Client: My target is an acyl carrier protein from an uncultured Treponema species, possibly just one domain of it. The site is a mostly helical surface with adjoining loops, and the binder is a nanobody.

The target sequence is: MEEKVLEILKSVLEDDSVNTETSQENNSNWDSLRQLNLVVELESEFGVAFEPDEMSSMTSVSKIIELLNSKTTIKCIKGAQIS

The starting nanobody is: QVQLQESGGGLVQAGGSLRLSCAASGRTFNLLIMGWFRQAPGKEREFVAAVVWSNGRTYNADSVKGRFTISRDNAKNTVSLQMNSLKPEDTAVYYCAALARKEKPYATDEYWGQGTQVTVSS

Here is the predicted structure of the unmutated complex.
């Protein structure tokens, strides 16, 4: 998951130096247009849909990975902890 | 290539409404996102609203939420922005923008219109 997220963000931000510490605050290429672009690409790649509140929180690589983990793995087949 | 043409701007009193349109032409089969940005004098360009072309999902900036509605017409490759309850602070040049997918994974080209002036008088 992490590797694919980085691949997507490097392409969207046109910046091969993107890593898990990259955020809107420390990457000037990460503007509103690129934010929308990465949201759409992440939705397509991982088969998820982000809510508006979630999109607003997707402001760093670490937040994006955290959010994707909650949407793709929290639905484990056991189901006891999933709402 | 994609060409974008805005229309519908103008002068309106506060509390009034305007409807902007943006038509995309050229190689439009790869459209991913179309939307609107605006730039007031002396300010940075700011996001207003966008729609995802394939599924019609829309996004709005908090500053226009509830007042502006973006919509699309896939048959005409047109996006429209209905602006209601206009305020003087909405005065800006409004730019249509589009992202189109390239063949490389996750790569896009971005396209911008020439801009249309919206002026809201108090």
């Amino acid at each position: 998951m992490e590797e694919k997220v980085l691949e997507i963000l490097k392409s969207v931000l046109e910046d091969d130096s993107v890593n898990t510490e990259t955020s809107q605050e420390n990457n000037s290429n990460w503007d509103s247009l690129r934010q929308l672009n990465l949201v759409v690409e992440l939705e397509s790649e991982f088969g998820v849909a982000f809510e508006p509140d979630e999109m607003s929180s997707m402001t760093s690589v670490s937040k994006i990975i955290e959010l994707l983990n909650s949407k793709t793995t929290i639905k484990c087949i056991k189901g006891a902890q999933i709402s | 290539q994609v060409q974008l043409q805005e229309s519908g701007g103008g002068l309106v009193q506060a509390g009034g409404s305007l409807r902007l349109s943006c038509a995309a032409s050229g190689r439009t089969f790869n459209l991913l996102i179309m939307g609107w940005f605006r730039q007031a004098p002396g300010k940075e360009r700011e996001f207003v609203a966008a729609v995802v072309w394939s599924n019609g999902r829309t996004y709005n900036a908090d500053s226009v939420k509830g007042r502006f509605t973006i919509s699309r017409d896939n048959a005409k490759n047109t996006v429209s922005l209905q602006m209601n309850s206009l305020k003087p602070e909405d005065t800006a040049v409004y730019y249509c923008a589009a992202l189109a997918r390239k063949e490389k994974p996750y790569a896009t080209d971005e396209y911008w219109g020439q801009g249309t002036q919206v002026t809201v008088s108090s």

What does it meet at that site?

Consultant: A hydrophobic strip of target Leu33, Leu36 and Val40, bordered by polar and often acidic residues. Numbering runs sequentially along each chain, without an antibody scheme. All structures and outcomes here are computed, and none has been checked by experiment.

Client: Each step modifies the baseline, the best design so far. The first makes the binder replacements Leu32His and Ile33Val in CDR1. Leu32 rests on target Val40, and Ile33 on target Leu36 and Val40. What happens?

Consultant: The pair outperforms the start in silico and becomes the baseline. His32 hydrogen-bonds to target Glu41, Val33 keeps target Val40, and binder Phe37 and Ala50 now reach target Leu36. Histidine plausibly suits the strip's polar edge, though neither replacement is isolated.

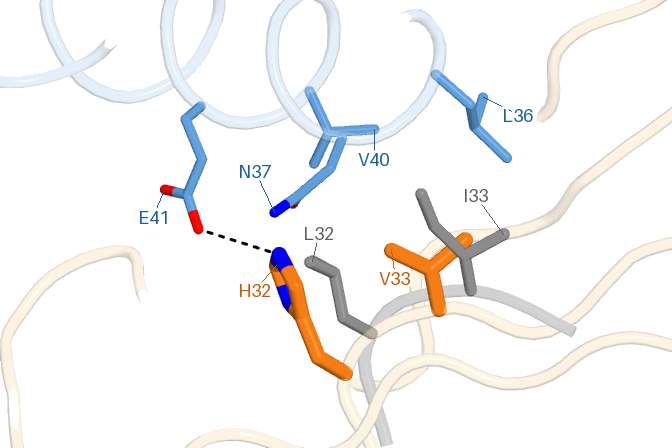
Leu32His and Ile33Val beside target Leu36, Asn37, Val40 and Glu41, with old side chains gray, new ones orange and target residues blue. The close-ups each come from a single predicted structure, whose polar contacts are dashed; the text follows the consensus of the predictions, so the two can differ.

Client: What about Leu99His and Arg101Lys in CDR3? Leu99 lies against target Leu33 and Asn37, and Arg101 forms a salt bridge with target Glu41.

Consultant: Predicted binding is about level, so the baseline stays. His99 keeps both neighbors and adds a hydrogen bond to target Leu33's backbone, while Lys101 finds no lasting partner. The bridge may be dispensable, or gain and loss may cancel.

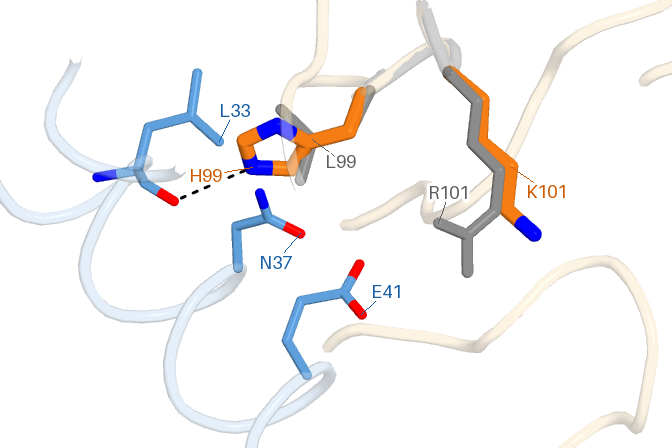
Leu99His and Arg101Lys with target Leu33, Asn37 and Glu41.

Client: Next come Tyr59Arg, Arg101Ser, Tyr106Ala and Thr108Ser. CDR2's Tyr59 covers target Val39, Val40 and Met55 and hydrogen-bonds to target Glu43. Tyr106 contacts target Ile8, Ser11 and Glu41 and hydrogen-bonds to target Glu45. Arg101 has its bridge, and Thr108 hydrogen-bonds to target Asn37.

Consultant: This variant underperforms badly in silico. It has no reliable placement on the target, so new contacts are unknown. Removing both tyrosine rings may cost too much packing.

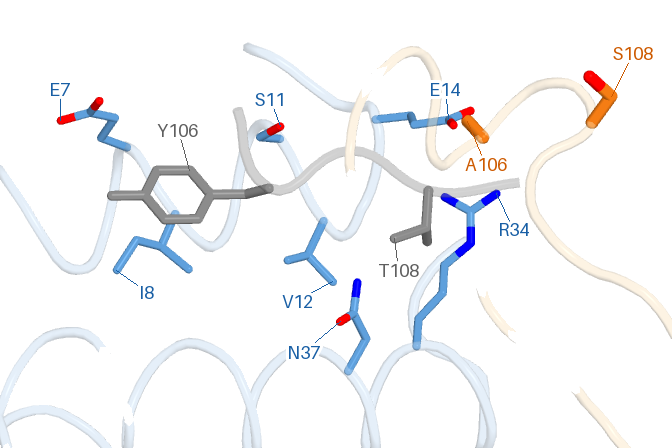
Tyr106Ala and Thr108Ser overlaid on the baseline pose, near target Ile8, Ser11, Arg34 and Asn37.

Client: And Leu99Gln, Tyr106Glu, Ala107His and Glu110Phe, all in CDR3? Leu99 and Tyr106 sit as before, and Ala107's backbone hydrogen-bonds to target Ser11. Glu110 touches target Leu33 and pairs with target Arg34, close to the like charge of target Asp31.

Consultant: Expect a much weaker binder, with no dependable binding geometry. Glutamate at binder position 106 might be repelled by target Glu41 and Glu45, but any of the replacements could contribute.

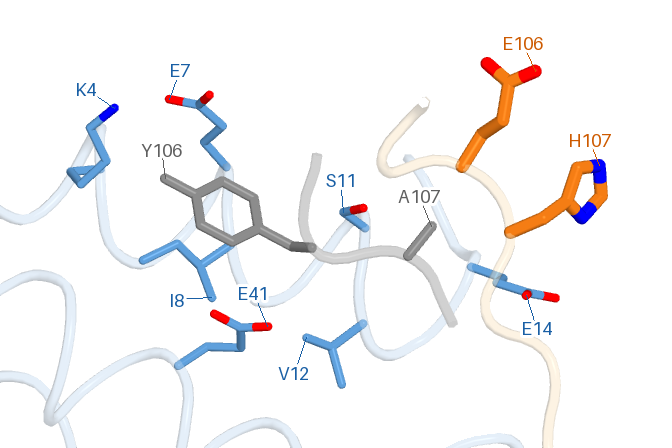
Tyr106Glu and Ala107His overlaid on the baseline pose, near target Ile8, Ser11, Glu14 and Glu41.

Client: How do Arg57Lys, Tyr59Asp, Tyr106Arg and Thr108Asp fare? CDR2's Arg57 forms a salt bridge with target Glu43 and hydrogen-bonds to target Phe50's backbone. The tyrosines and Thr108 have the contacts already described.

Consultant: They underperform heavily in silico, leaving the orientation uncertain. Both rings are gone again, and Asp59 would probably face an unfavorable neighbor in target Glu43.

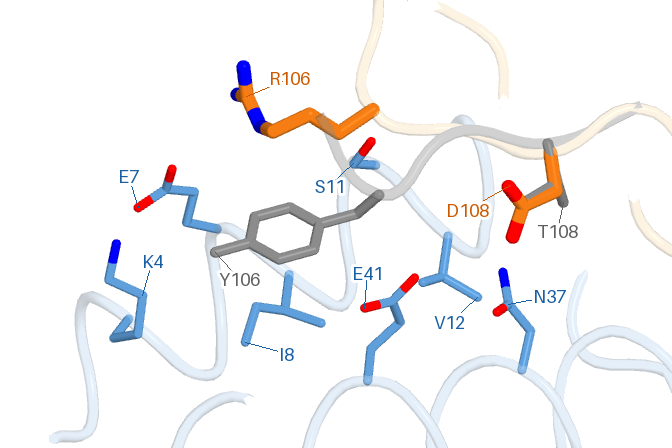
Tyr106Arg and Thr108Asp overlaid on the baseline pose, near target Ile8, Ser11, Asn37 and Glu41.

Client: Take Ala50Asp with Leu99Met. CDR2's Ala50 touches target Leu36, and Leu99 touches target Leu33 and Asn37.

Consultant: A far weaker binder is expected, and no convincing complex emerges. Methionine is a conservative replacement, so I suspect the cost of burying aspartate against a leucine, though the two are not separated.

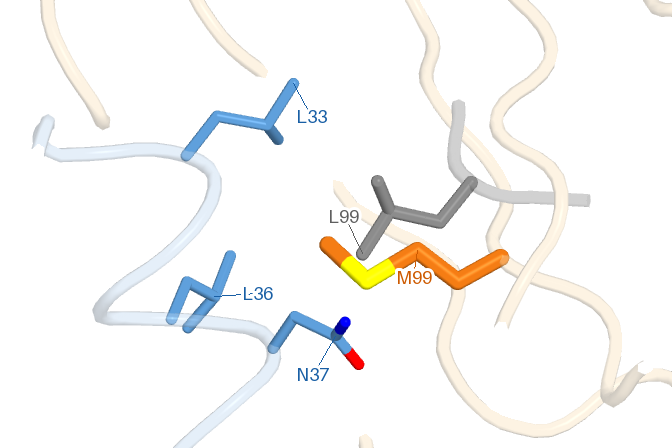
Leu99Met with target Leu33, Leu36 and Asn37.

Client: Now Val52Arg and Glu110Gly. CDR2's Val52 sits on target Val40, and Glu110 lies by target Leu33, Arg34 and Asp31.

Consultant: This design is expected to be a stronger binder and becomes the baseline. Arg52 still lies on target Val40, while Gly110 only grazes target Leu33. Binder His32 gains a hydrogen bond to target Asn37, and binder Val33 and Leu99 reach target Leu36. Despite the lost salt bridge, shedding bulk and negative charge may let the binder settle closer on this acidic target.

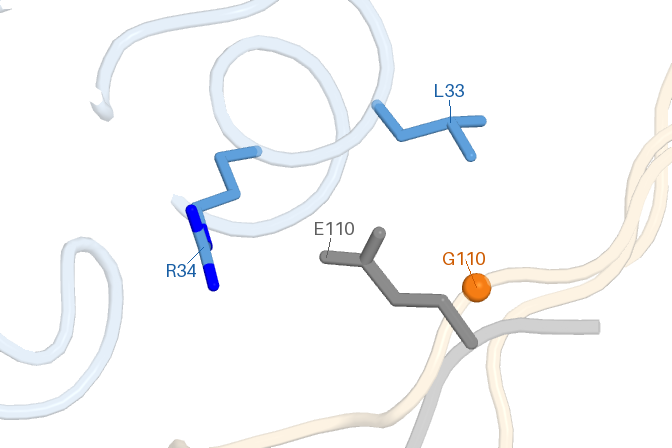
Glu110Gly with target Leu33 and Arg34.

Client: What of Ala97Arg and Ala107Phe in CDR3? Ala97 only brushes target Leu33, and Ala107 skims target Ser11 and Glu14.

Consultant: In silico, they underperform by a wide margin. Phe107 presses on those same two residues, and Arg97 adds little contact. Binder Leu99 loses target Leu33 and Leu36, and His32 loses its bond to target Asn37. The added bulk may lever the binder off the strip.

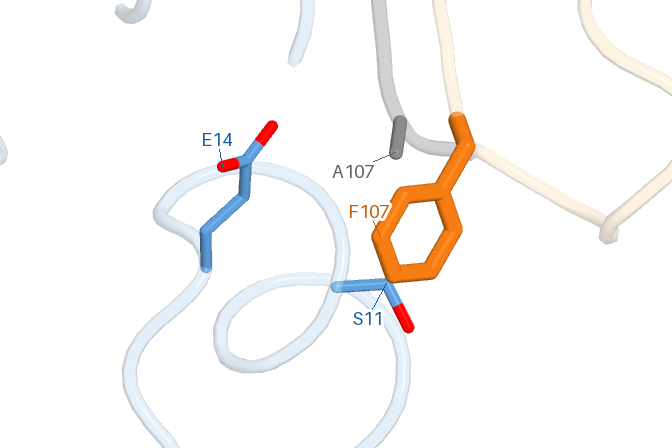
Ala107Phe with target Ser11 and Glu14.

Client: Then Tyr59Val and Gly110Ile? Tyr59 spans target Val40, Glu43 and Met55, hydrogen-bonding to the glutamate, while Gly110 hardly reaches target Leu33.

Consultant: That is expected to be a much weaker binder, with no trustworthy pose. Valine lacks tyrosine's reach and hydroxyl, and isoleucine may crowd the space glycine leaves.

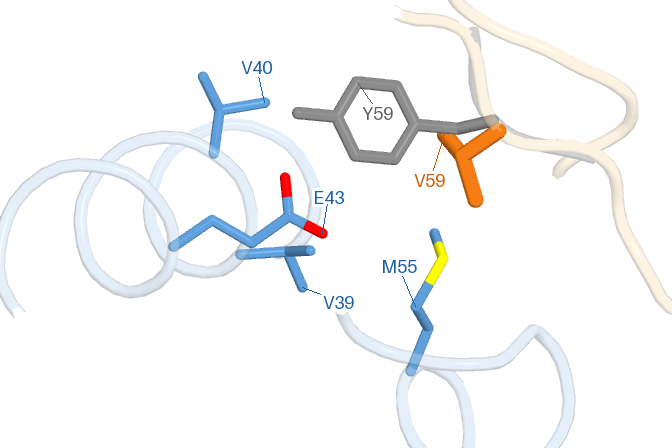
Tyr59Val overlaid on the baseline pose, near target Val39, Val40, Glu43 and Met55.

Client: Consider Arg52Gly, Arg57His, Tyr106Arg and Ala107Gly. Arg52 rests on target Val40, Arg57 holds target Glu43 and Phe50, and Ala107 skims target Ser11 and Glu14. Tyr106 has its earlier contacts plus a backbone hydrogen bond to target Asn37.

Consultant: The set underperforms sharply in silico. Gly52 has no stable contact, His57 scarcely reaches target Glu43, and Arg106 and Gly107 merely brush target Ser11. Binder Pro105 loses its backbone bond to that serine, and binder Asp109 nears the like-charged target Glu14. Both loops apparently lose their grip.

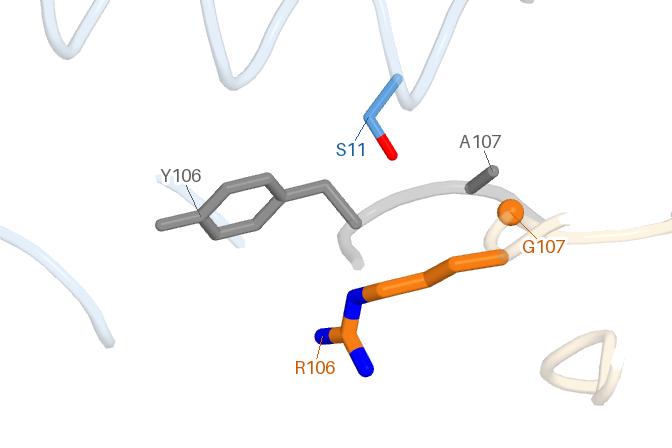
Tyr106Arg and Ala107Gly by target Ser11, with the baseline binder overlaid on the new pose.

Client: How about Val33Ala, Tyr59Phe, Ala97Ser and Gly110Leu? Val33 contacts target Leu36 and Val40, Tyr59 is as before, and Ala97 and Gly110 lightly touch target Leu33.

Consultant: The prediction is a far weaker binder whose position is unresolved. Phenylalanine cannot hydrogen-bond to target Glu43, but lost packing from Ala33 or crowding from Leu110 could matter as much.

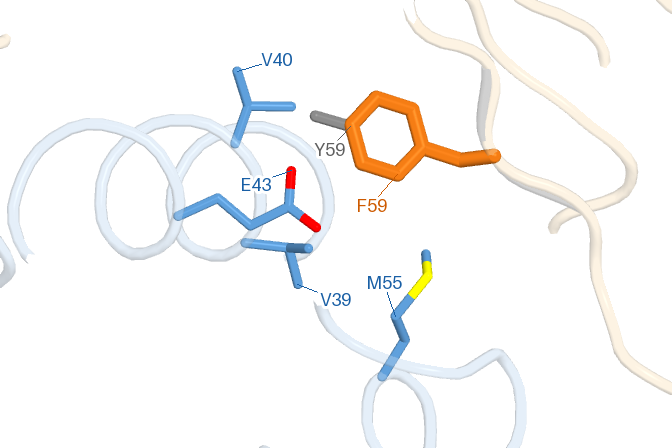
Tyr59Phe overlaid on the baseline pose, near target Val39, Val40, Glu43 and Met55.

Client: And Phe29Asp, Ala100Val, Lys104Arg and Thr108Val? Phe29 in CDR1 and Ala100 in CDR3 have no consistent target contact. CDR3's Lys104 leans on target Ser11, and Thr108 hydrogen-bonds to target Asn37.

Consultant: Together they outperform the baseline in silico and are carried forward. Arg104 hydrogen-bonds to target Ser11 and forms a salt bridge with target Asp16. Val108 lies against target Asn37 and makes a backbone hydrogen bond to target Arg34. Binder Lys102 and Ala107 close on target Glu14, although Arg101 loses its bridge. Asp29 and Val100 remain out of contact. A better hold on the acidic loop is a likely reason, without any single replacement being proven responsible.

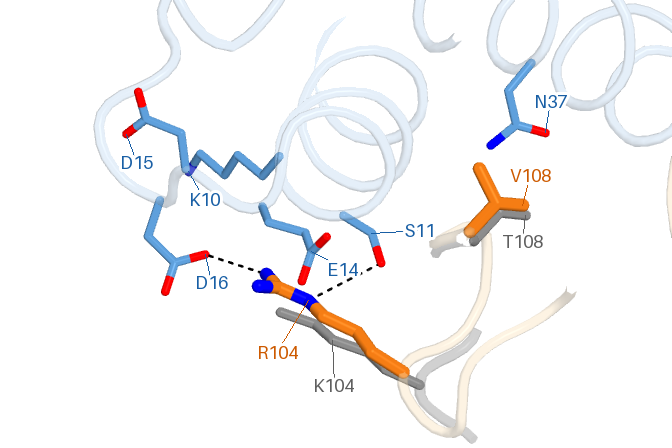
Lys104Arg and Thr108Val with target Ser11, Glu14, Asp16 and Asn37.

Client: What happens with Lys102Asn and Gly110Leu? CDR3's Lys102 forms a salt bridge with target Glu14, and Gly110 grazes target Leu33 and Arg34.

Consultant: They underperform severely in silico. Asn102 loses hold of the target, and binder Arg104 leaves target Ser11. Leu110 contacts target Leu33, but binder Leu99 loses target Leu36. Arg101's bridge returns, evidently without making up for the lost charge pair and possible crowding.

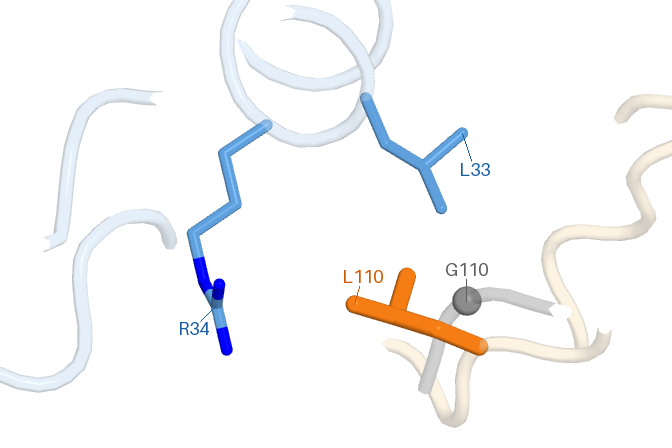
Gly110Leu with target Leu33 and Arg34.

Client: Next, Arg52Trp and Tyr59Arg. Arg52 lies on target Val40, and Tyr59 on target Val40, Glu43 and Met55.

Consultant: A much weaker binder is expected. Yet Trp52 covers target Leu36 and Val40, while Arg59 pairs with target Glu43, hydrogen-bonds to target Phe50's backbone and touches target Met55. Position 59 does lose target Val40, but the contacts don't readily explain so large a drop.

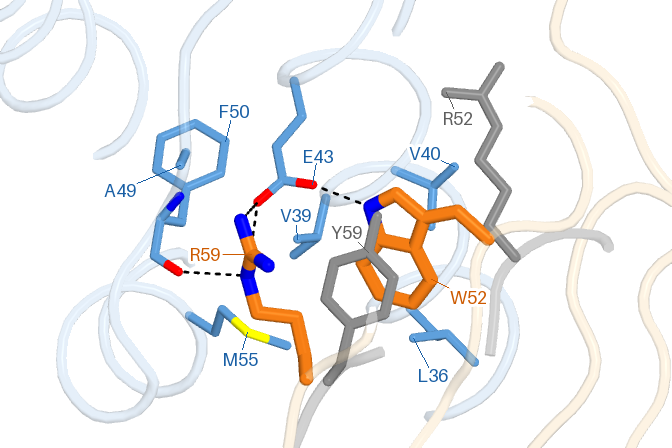
Arg52Trp and Tyr59Arg with target Leu36, Val40, Glu43, Phe50 and Met55.

Client: And Val33Leu, Arg52Glu, Pro105Asp and Ala107Ser? Val33 touches target Leu36 and Val40, and Arg52 shares that valine. Pro105's backbone hydrogen-bonds to target Ser11, and Ala107 rests on target Glu14.

Consultant: This combination underperforms in silico. Binder Leu33 and Ser107 preserve the contacts, but Glu52 and Asp105 only skim their partners. Binder Leu99 loses target Leu36 and Arg104 loses its bond to target Ser11, while Arg101 regains its bridge. Extra negative charge probably suits this acidic surface poorly.

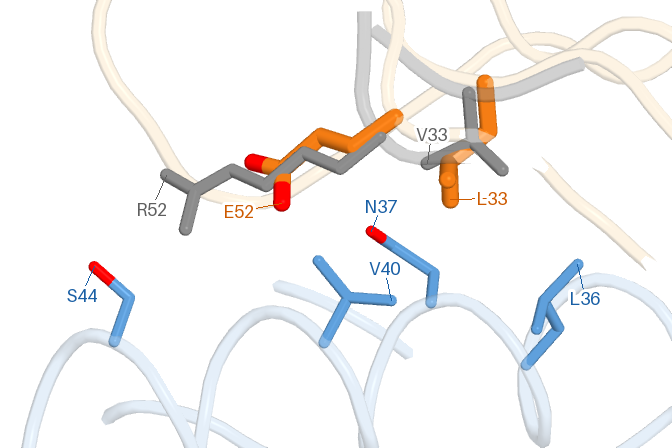
Val33Leu and Arg52Glu with target Leu36, Asn37, Val40 and Ser44.

Client: What about Tyr59Pro and Ala97Val? Tyr59 again spans target Val40, Glu43 and Met55, and Ala97 brushes target Leu33.

Consultant: The result is expected to be a weaker binder. Pro59 barely reaches the tyrosine's partners, and binder Phe37 loses target Leu36. Val97 now meets target Leu33 and binder Asn60 hydrogen-bonds to target Phe50's backbone, seemingly too little compensation.

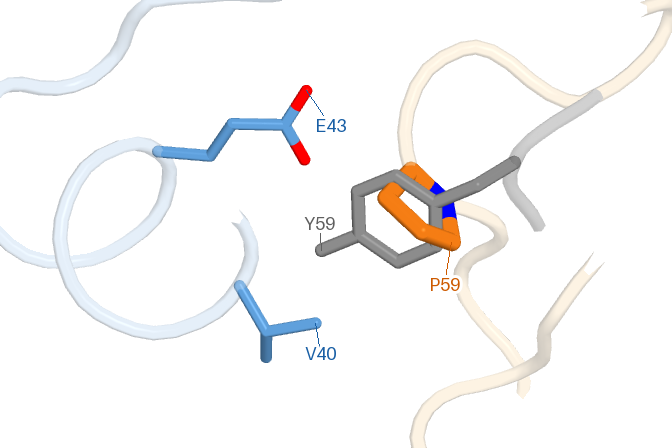
Tyr59Pro by target Val40 and Glu43, with the baseline binder overlaid on the new pose.

Client: Which design comes out best overall?

Consultant: The one carrying Phe29Asp, Leu32His, Ile33Val, Val52Arg, Ala100Val, Lys104Arg, Thr108Val and Glu110Gly. It far outperforms the start in silico, with moderate confidence in its modelled interface.

Its sequence is: QVQLQESGGGLVQAGGSLRLSCAASGRTDNLHVMGWFRQAPGKEREFVAAVRWSNGRTYNADSVKGRFTISRDNAKNTVSLQMNSLKPEDTAVYYCAALVRKERPYAVDGYWGQGTQVTVSS

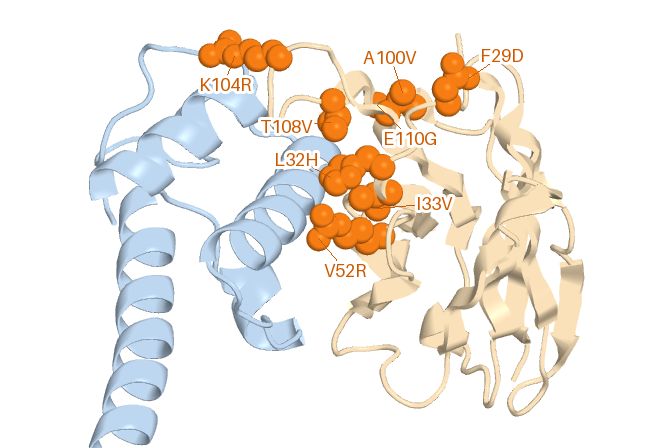
The whole final complex, with the target pale blue, the binder pale orange and side chains that differ from the start as orange spheres.

Client: So what does this target want from a binder?

Consultant: The predictions favor nonpolar cover over target Leu33, Leu36 and Val40, supplied by binder Val33, Phe37, Phe47, Ala50 and Leu99, with Arg52 also lying on the valine. On either side they favor tyrosines that both pack and hydrogen-bond: binder Tyr59 at target Glu43 and Met55, and Tyr106 at target Ile8 and Glu45. Around the rim, they favor binder His32 bonding to target Asn37 and Glu41, and positive binder Arg57, Lys102 and Arg104 facing target Glu43, Glu14 and Asp16, respectively.

They disfavor replacing either tyrosine, adding acidic side chains within the interface, and putting bulk at binder positions 107 and 110. Since every step combines replacements, these preferences are inferred from patterns across the variants.